# Mutational analysis of a helical minibinder against a Malassezia BolA-like protein

The target was a BolA-like protein from Malassezia, with the sequence: MRVPAILFRAPLVRAPARAFSTSMHVRTEAVTAEEKQGRIISILKAKFAPTDLQVEDISGGCGAFFAIMLTSHAFQGKSTIQAHRMVNKEIKDVIDDIHGLQLKTAAAPE

The starting design was an 81-residue minibinder, with the sequence: SDEEDEEDDEENRDYLDYLENLLEDLKKEIREARRAPGSGSEEGRRRIRILRRNYRLQKEQYDELKPEFREKLARKKRRKQ

The two are predicted to dock like this:
């Protein structure tokens, strides 16, 4: 696991009971690319119950541009633009502070 | 219903406008990155390459969606009301 100089190099996983051990946690005002990715994944799983979901930051680690591939029964009978609007509506709060989003949606097979 | 279809058209129009704004913002970001101190450095060139790729991908998505909406409107116009 690689840690930038500004981040704590010891455990990066939130599992330890001593989670408040370093000052790296004081950077709460800027949402990380990993946190944005996690939020998007959580929302899309809850709202679309996808059979396939991939979320990737394609802005070089800045959390400013995401690629999302999403397959769901919710998209049956929907046009492409309708499916994209449905996804955008659900993740709007996360994407209001990003600069772009590539969506690929598919209706799950019968 | 006609009311739901008109709302859908308005939302599609708004969504395409939103994508156009994202494209304009990416263009602005590219211009700013090119003018920034250090734009000729390895990091600066990498950032510009990423932004240009992001713009191209966003543009491709927009170019796929816009004709779909225009075709829907054309079909609607051909129907008698």
């Amino acid at each position: 696991m690689r840690v930038p100089a500004i981040l704590f190099r010891a455990p990066l996983v939130r599992a330890p009971a001593r989670a408040f051990s370093t000052s790296m946690h004081v950077r709460t005002e800027a949402v990380t690319a990993e946190e944005k990715q996690g939020r998007i994944i959580s929302i899309l799983k809850a709202k679309f119950a996808p059979t396939d979901l991939q979320v990737e930051d394609i802005s070089g680690g800045c959390g400013a541009f995401f690629a999302i591939m999403l397959t769901s029964h919710a998209f049956q009978g929907k046009s492409t633009i309708q499916a994209h609007r449905m996804v955008n509506k659900e993740i709007k709060d996360v994407i209001d502070d990003i600069h772009g989003l590539q969506l690929k949606t598919a209706a799950a097979p019968e | 219903s006609d009311e739901e279809d008109e709302e859908d058209d308005e939302e599609n129009r708004d969504y395409l406008d939103y994508l156009e704004n994202l494209l304009e913002d990416l263009k602005k970001e590219i211009r700013e990155a090119r003018r920034a101190p250090g734009s000729g450095s390895e990091e600066g060139r990498r950032r510009i390459r990423i932004l240009r790729r992001n713009y191209r991908l966003q543009k491709e998505q927009y170019d796929e969606l816009k004709p779909e909406f225009r075709e829907k409107l054309a079909r609607k116009k051909r129907r008698k009301q």

The site comprised a helical face of the target (T80, I81, Q82, H84, R85 and N88), a strand surface (F65 and G100 to L103), and loops bearing I58 to G60, S79 and H99. The binder's first helix lay mainly against the helical face, while its second ran from the target's I58 loop across the strands to T80.

All structures and binding changes described here were predicted computationally, and none was observed experimentally. Each candidate was derived from and compared with the parent, the best design at that point.

## N12D and L65S

Versus the parent, the candidate carrying N12D and L65S was predicted to bind far worse. On the first helix, D12 replaced a hydrogen bond to target R85 with a salt bridge. On the second, leucine had covered target T80, I81 and H84, whereas serine reached only I81. The new charge pair apparently could not offset the lost packing.

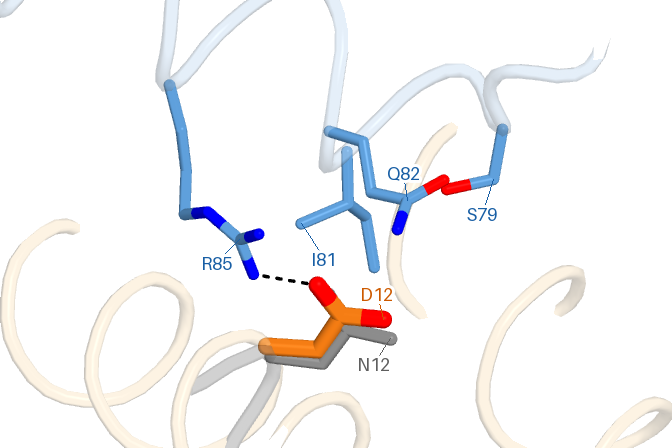
N12D near target S79, I81, Q82 and R85, with the old binder overlaid on the new pose (old side chain gray, new orange, target residues blue). Throughout, dashed lines are the polar contacts of just the one model drawn; the text counts only contacts that most of the models share.

## N12I, E29A and E68K

Incorporating N12I, E29A and E68K was predicted to reduce affinity sharply. The candidate could not be placed reliably on the target, so its contacts were unknown. The replaced residues had hydrogen-bonded to target R85, H99 and the S79 to I81 segment, respectively, suggesting that these polar anchors mattered collectively.

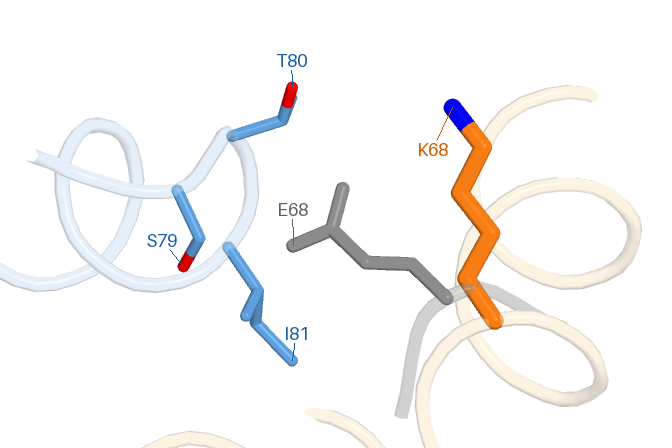
E68K near target S79, T80 and I81, with the variant overlaid on the parent's pose.

## D8E and L57H

The D8E and L57H mutations compromised modelled affinity for the target. E8 preserved the aspartate's interactions with target Q82 and R85, and H57 hydrogen-bonded to target Q102, which leucine had only grazed. Binder L65, however, lost contact with target H84, a possible cost of two otherwise compatible substitutions.

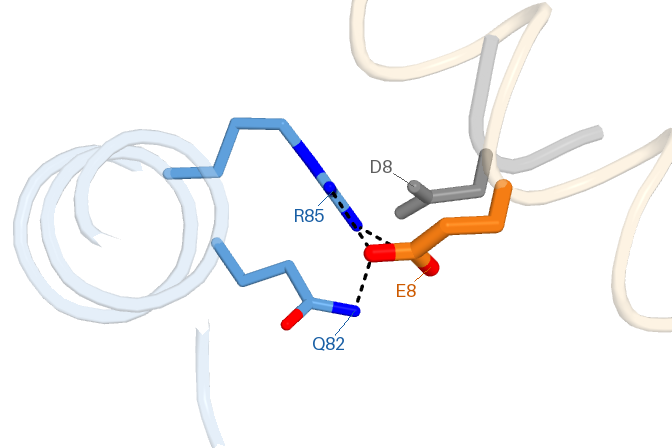
D8E beside target Q82 and R85.

## D8N and N12M

Relative to the parent, D8N with N12M was predicted to be highly detrimental to binding. Neutral N8 lost the salt bridge to target R85 and scarcely reached Q82, while M12 retained only the packing against target I81. Releasing the arginine from both first-helix positions probably explained the decline.

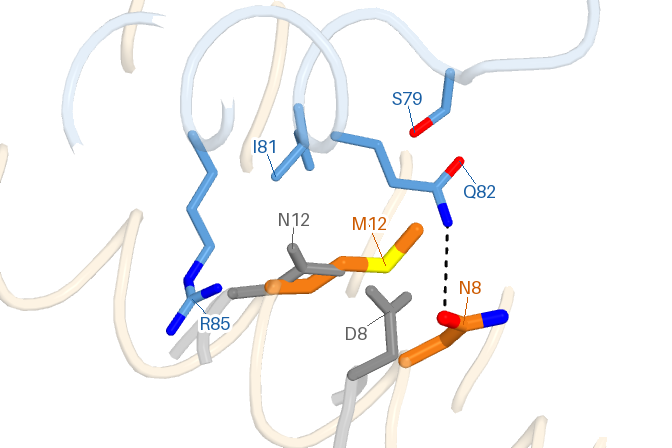
N12M and D8N with target S79, I81, Q82 and R85.

## E11K, D17I and N54I

There was reason to expect that E11K, D17I and N54I together made binding stronger. I54 gave up a hydrogen bond to the backbone of target I58 but stayed against target F65, whose aromatic ring plausibly preferred a nonpolar neighbour. K11 exchanged a salt bridge with target R85 for a like-charge approach, and position 17 still made no lasting contact.

Elsewhere, binder Y15 gained a hydrogen bond to target N88, and binder L22 and L57 gained packing against target H99 and F65, respectively, although binder R53 lost its backbone bond. No mutation could be credited alone, and all three were carried into the new parent.

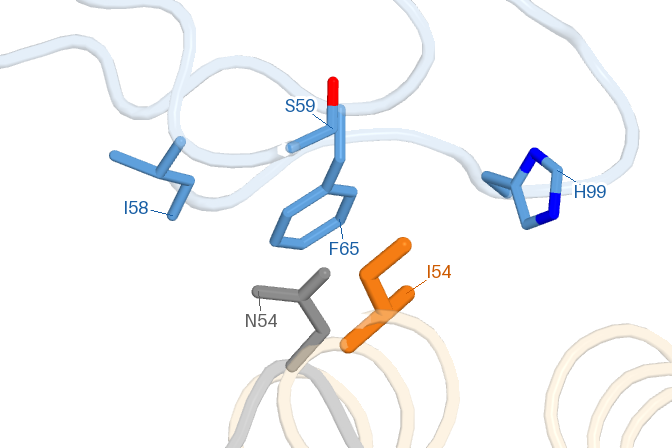
N54I among target I58, S59, F65 and H99.

## Q61F and E68L

The Q61F and E68L changes hurt predicted binding. Q61 had hydrogen-bonded to the backbone of target L101 and L103, and E68 to target S79 and T80. Both replacements packed in the same regions, but neither side chain could form hydrogen bonds. Nonpolar contact seemed a poor substitute where the target offered backbone and hydroxyl groups.

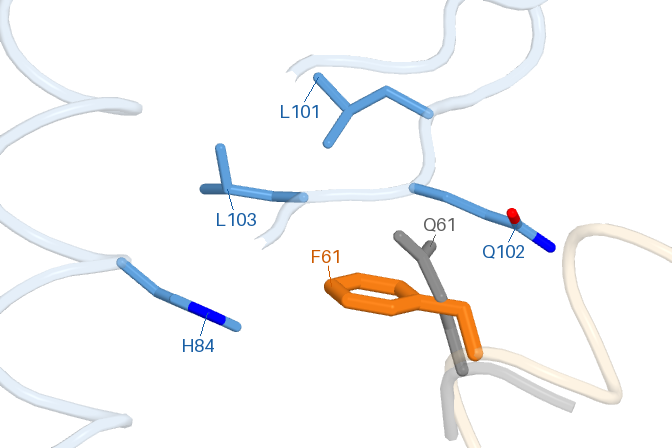
Q61F with target H84, L101, Q102 and L103, the old binder overlaid on the new pose.

## K11Y, Y15I and Q61M

Compared with the parent, the K11Y, Y15I and Q61M candidate bound far worse in the model. Y15 had spanned target H84, R85 and N88, whereas the shorter isoleucine merely brushed I81. M61 touched target H84 but lacked glutamine's backbone bonds. Although Y11 packed against target I81 and R85, the binder shifted, and its D8 and N12 lost hydrogen bonds.

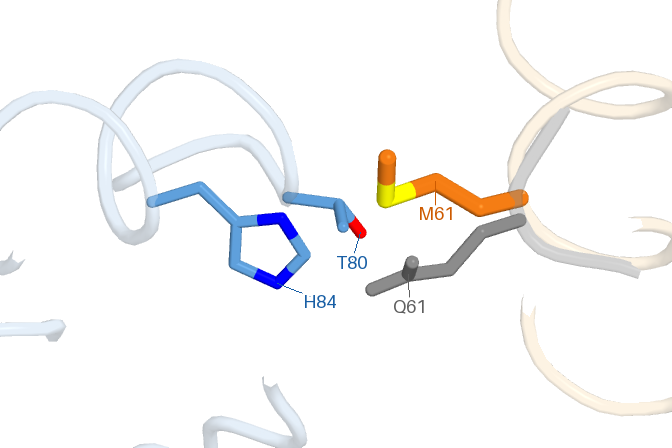
Q61M with target T80 and H84, the old binder overlaid on the new pose.

## K11E and I50L

Incorporating K11E and I50L left computed affinity about the same, and the parent was retained. E11 restored the salt bridge to target R85, while L50 rested on target S59 as isoleucine had. Unless the two effects cancelled, the charge at binder position 11 mattered little.

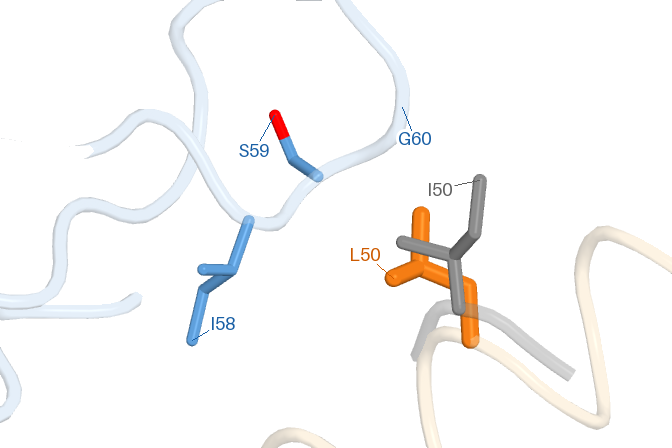
I50L beside target I58, S59 and G60.

## R46Y, L65M and F69S

The R46Y, L65M and F69S mutations severely compromised predicted affinity. Position 46 remained marginal to the interface. Further along the second helix, M65 lacked leucine's contact with target T80, S69 lacked phenylalanine's contact with target I81, and binder E68 lost its hydrogen bonds to T80. The original hydrophobic pair may have helped hold that glutamate in place.

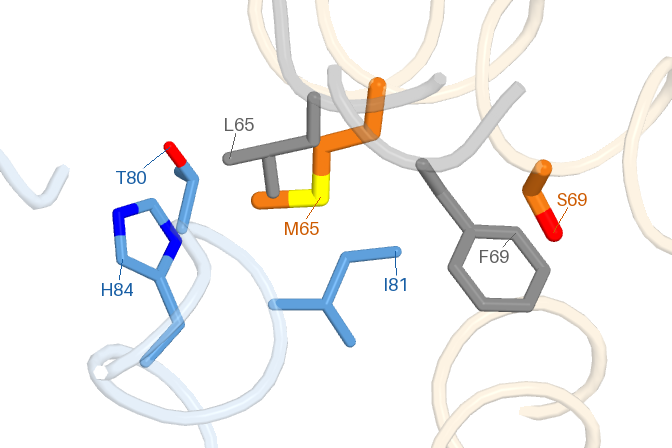
L65M and F69S with target T80, I81 and H84.

## L26T and I54K

L26T with I54K was likely, according to the model, to be detrimental to binding. The smaller T26 lost leucine's packing against target H99, while K54 still lay on target F65 but brought a charge to a nonpolar surface. Binder E29 and Q58 also lost hydrogen bonds to H99, suggesting a general loosening around that loop.

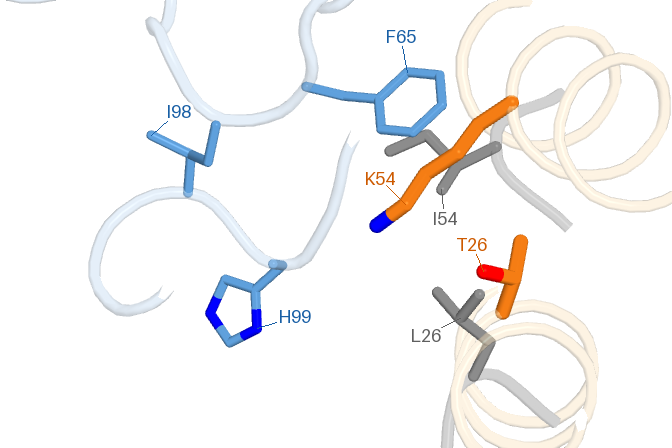
I54K and L26T with target F65, I98 and H99.

## D8S, L26E and E68W

There was reason to expect much weaker binding from D8S, L26E and E68W. S8 kept a hydrogen bond to target Q82 but not the salt bridge to R85, and E26 largely withdrew from target H99. W68 leaned on target S79 without glutamate's hydrogen bonds. Losses at separate parts of the site probably accumulated.

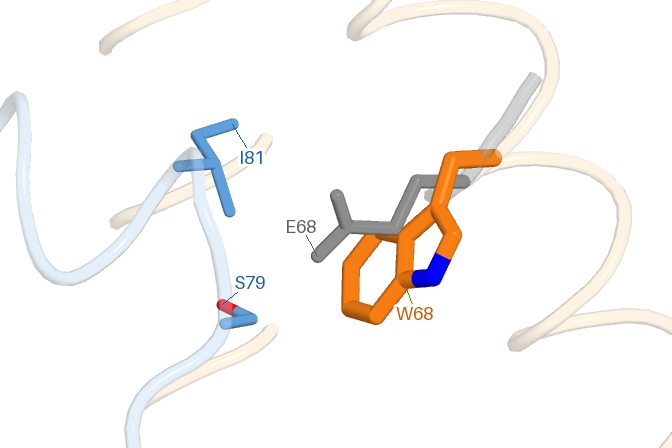
E68W with target S79 and I81, the old binder overlaid on the new pose.

## D8N, Y18M and L65A

The combined D8N, Y18M and L65A change hurt binding in the model. N8 held target R85 by a hydrogen bond instead of a salt bridge and released Q82, while position 18 remained peripheral. A65, like serine earlier, reached only target I81. The binder also moved, gaining some contacts and losing others, which obscured each mutation's share.

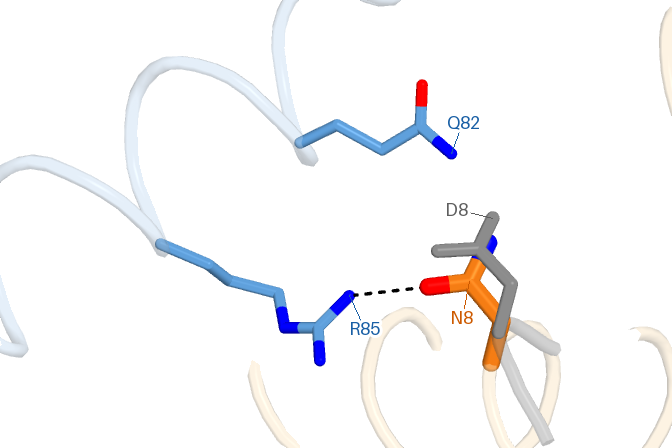
D8N beside target Q82 and R85.

## E29I, L51I and L65Q

Against the parent, the E29I, L51I and L65Q candidate was computed to bind far worse. In a shifted pose, I29 exchanged a hydrogen bond to target H99 for contact with target L7, and position 51 lost its faint contact. Q65 still lay on target T80 and I81 and hydrogen-bonded to H84, but a polar amide may have suited this patch less than leucine.

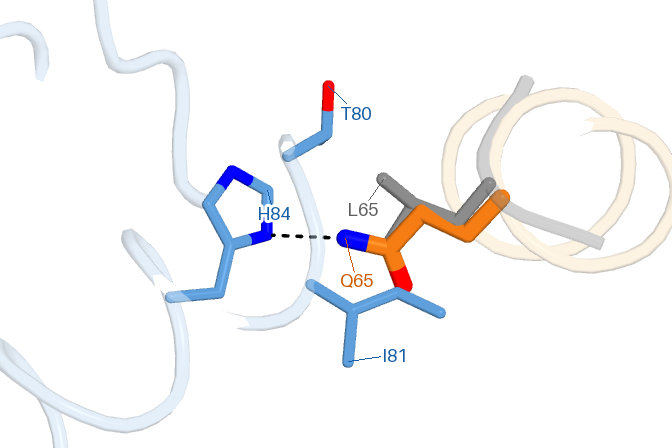
L65Q with target T80, I81 and H84, the old binder overlaid on the new pose.

## N12K and Q58V

Incorporating N12K and Q58V was expected to reduce affinity greatly. No dependable binding geometry emerged, so any explanation was tentative. Lysine would put a positive charge where asparagine had hydrogen-bonded to target R85. Valine, short and less favourable in helices, could not reproduce glutamine's bond to the backbone of target H99.

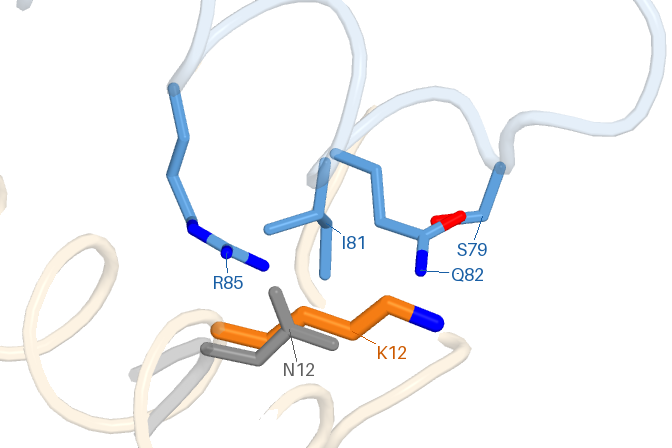
N12K near target S79, I81, Q82 and R85, with the variant overlaid on the parent's pose.

## I50R and Q58M

The I50R and Q58M mutations boosted predicted affinity for the target. R50 extended the loop contact from target S59 to G60. Binder Q58 had touched target F65 and bonded to the H99 backbone, whereas M58 packed against target L101 and Q102, where its flexible nonpolar chain plausibly fitted the strand surface.

The first helix also changed partners. Binder Y18 gained hydrogen bonds to target K92 and the H99 backbone, binder L22 moved from H99 to F65, and binder E29 released H99. These indirect changes may have contributed, and both mutations were carried into the new parent.

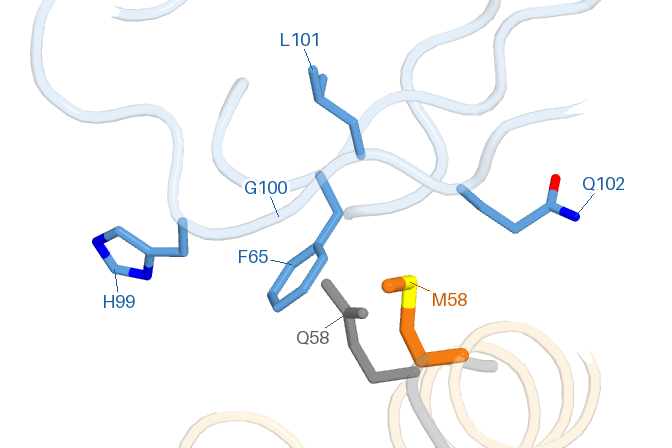
Q58M among target F65, H99, G100, L101 and Q102.

## Y15L and M58N

Relative to this parent, Y15L with M58N was predicted to be strongly detrimental. L15 kept the packing against target H84 and R85 but could not hydrogen-bond to N88. N58 left target L101 and Q102 for the contacts glutamine had made. Binder Y18 and L22 lost their recent gains, suggesting that these depended on methionine.

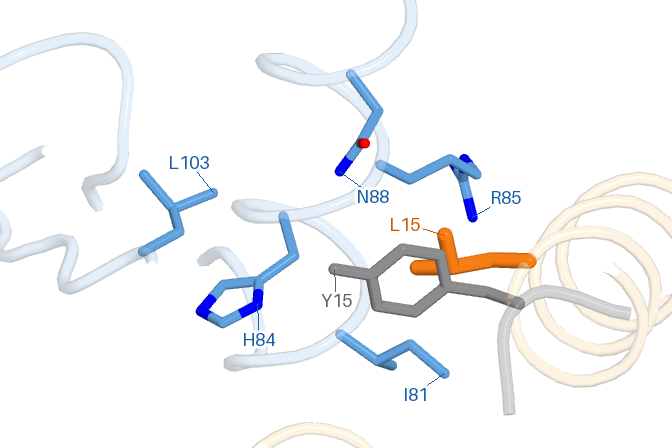
Y15L with target I81, H84, R85, N88 and L103.

## D8N, L57I and M58K

There was reason to expect that D8N, L57I and M58K made binding much weaker. N8 again forfeited the salt bridge to target R85, while I57 preserved contact with target Q102. K58 replaced methionine's packing with a hydrogen bond to the backbone of target L101, and the same binder Y18 and L22 contacts disappeared.

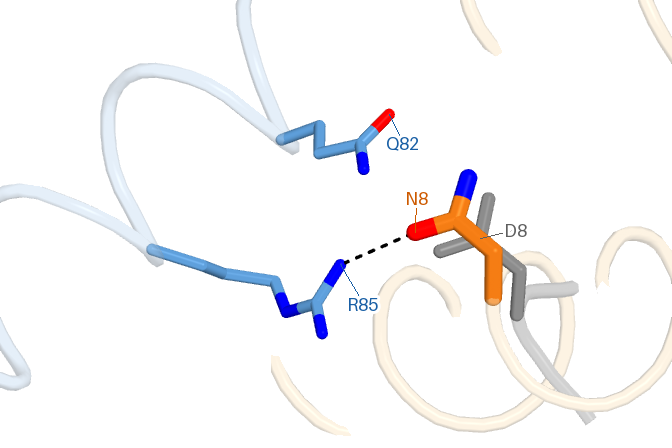
D8N with target Q82 and R85, the old binder overlaid on the new pose.

## D8E, I54Y and L57N

The D8E, I54Y and L57N changes badly hurt modelled binding. E8 retained its polar interactions, Y54 exchanged target I58 for H99, and N57 moved from target Q102 to F65. Despite new backbone bonds from the second helix, binder Y15 and Y18 lost their hydrogen bonds, perhaps because the bulkier Y54 disturbed the seating of the first helix.

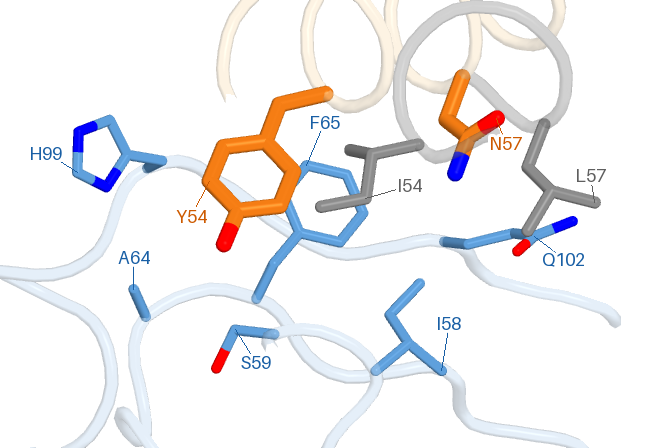
I54Y and L57N with target I58, S59, A64, F65, H99 and Q102.

## The resulting design

The best design carried E11K, D17I, I50R, N54I and Q58M. It was predicted to bind better than the starting design, and its interface was modelled with confidence.

Its sequence was: SDEEDEEDDEKNRDYLIYLENLLEDLKKEIREARRAPGSGSEEGRRRIRRLRRIYRLMKEQYDELKPEFREKLARKKRRKQ

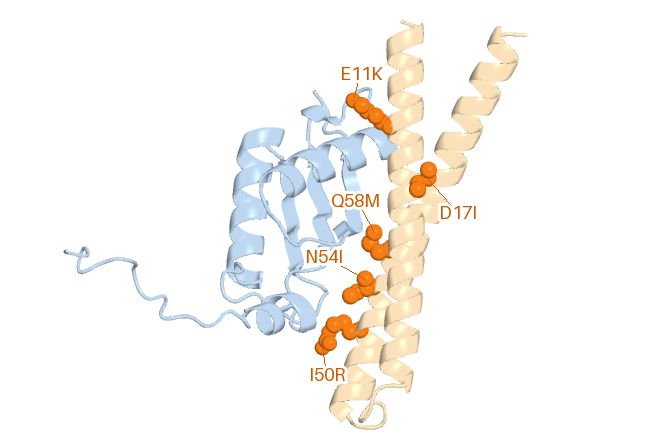
The whole final complex, with the target pale blue, the binder pale orange and side chains differing from the start shown as orange spheres.

## What the target required of a binder

Because mutations were always combined, preferences at single positions remained inferences. On the binder's first helix, the predictions favoured a short acidic D8 and a neutral polar N12 around target R85, with Y15 supplying both a ring against target H84 and R85 and a hydrogen bond to N88. Binder Y18 bridged target K92 and H99, while position 11 appeared to tolerate either charge.

At the strands and adjoining loop, the predictions favoured aliphatic packing: binder L22, L26 and I54 around target F65, and binder L57 and M58 along target L101 and Q102. Binder R50 was accommodated over target S59 and G60. Further along the second helix, Q61 and E68 provided hydrogen bonds to the target backbone, flanking L65 on the patch formed by target T80, I81 and H84.

The predictions disfavoured candidates that neutralised or lengthened binder D8, replaced N12 or L65, shrank Y15, or exchanged Q61 or E68 for hydrophobic residues. Lysine or tyrosine at binder position 54, and valine, asparagine or lysine at 58, likewise appeared only in poorer candidates. Nonpolar substitutions thus seemed most useful over the target's F65 and L101 surface, provided that the surrounding polar anchors were preserved.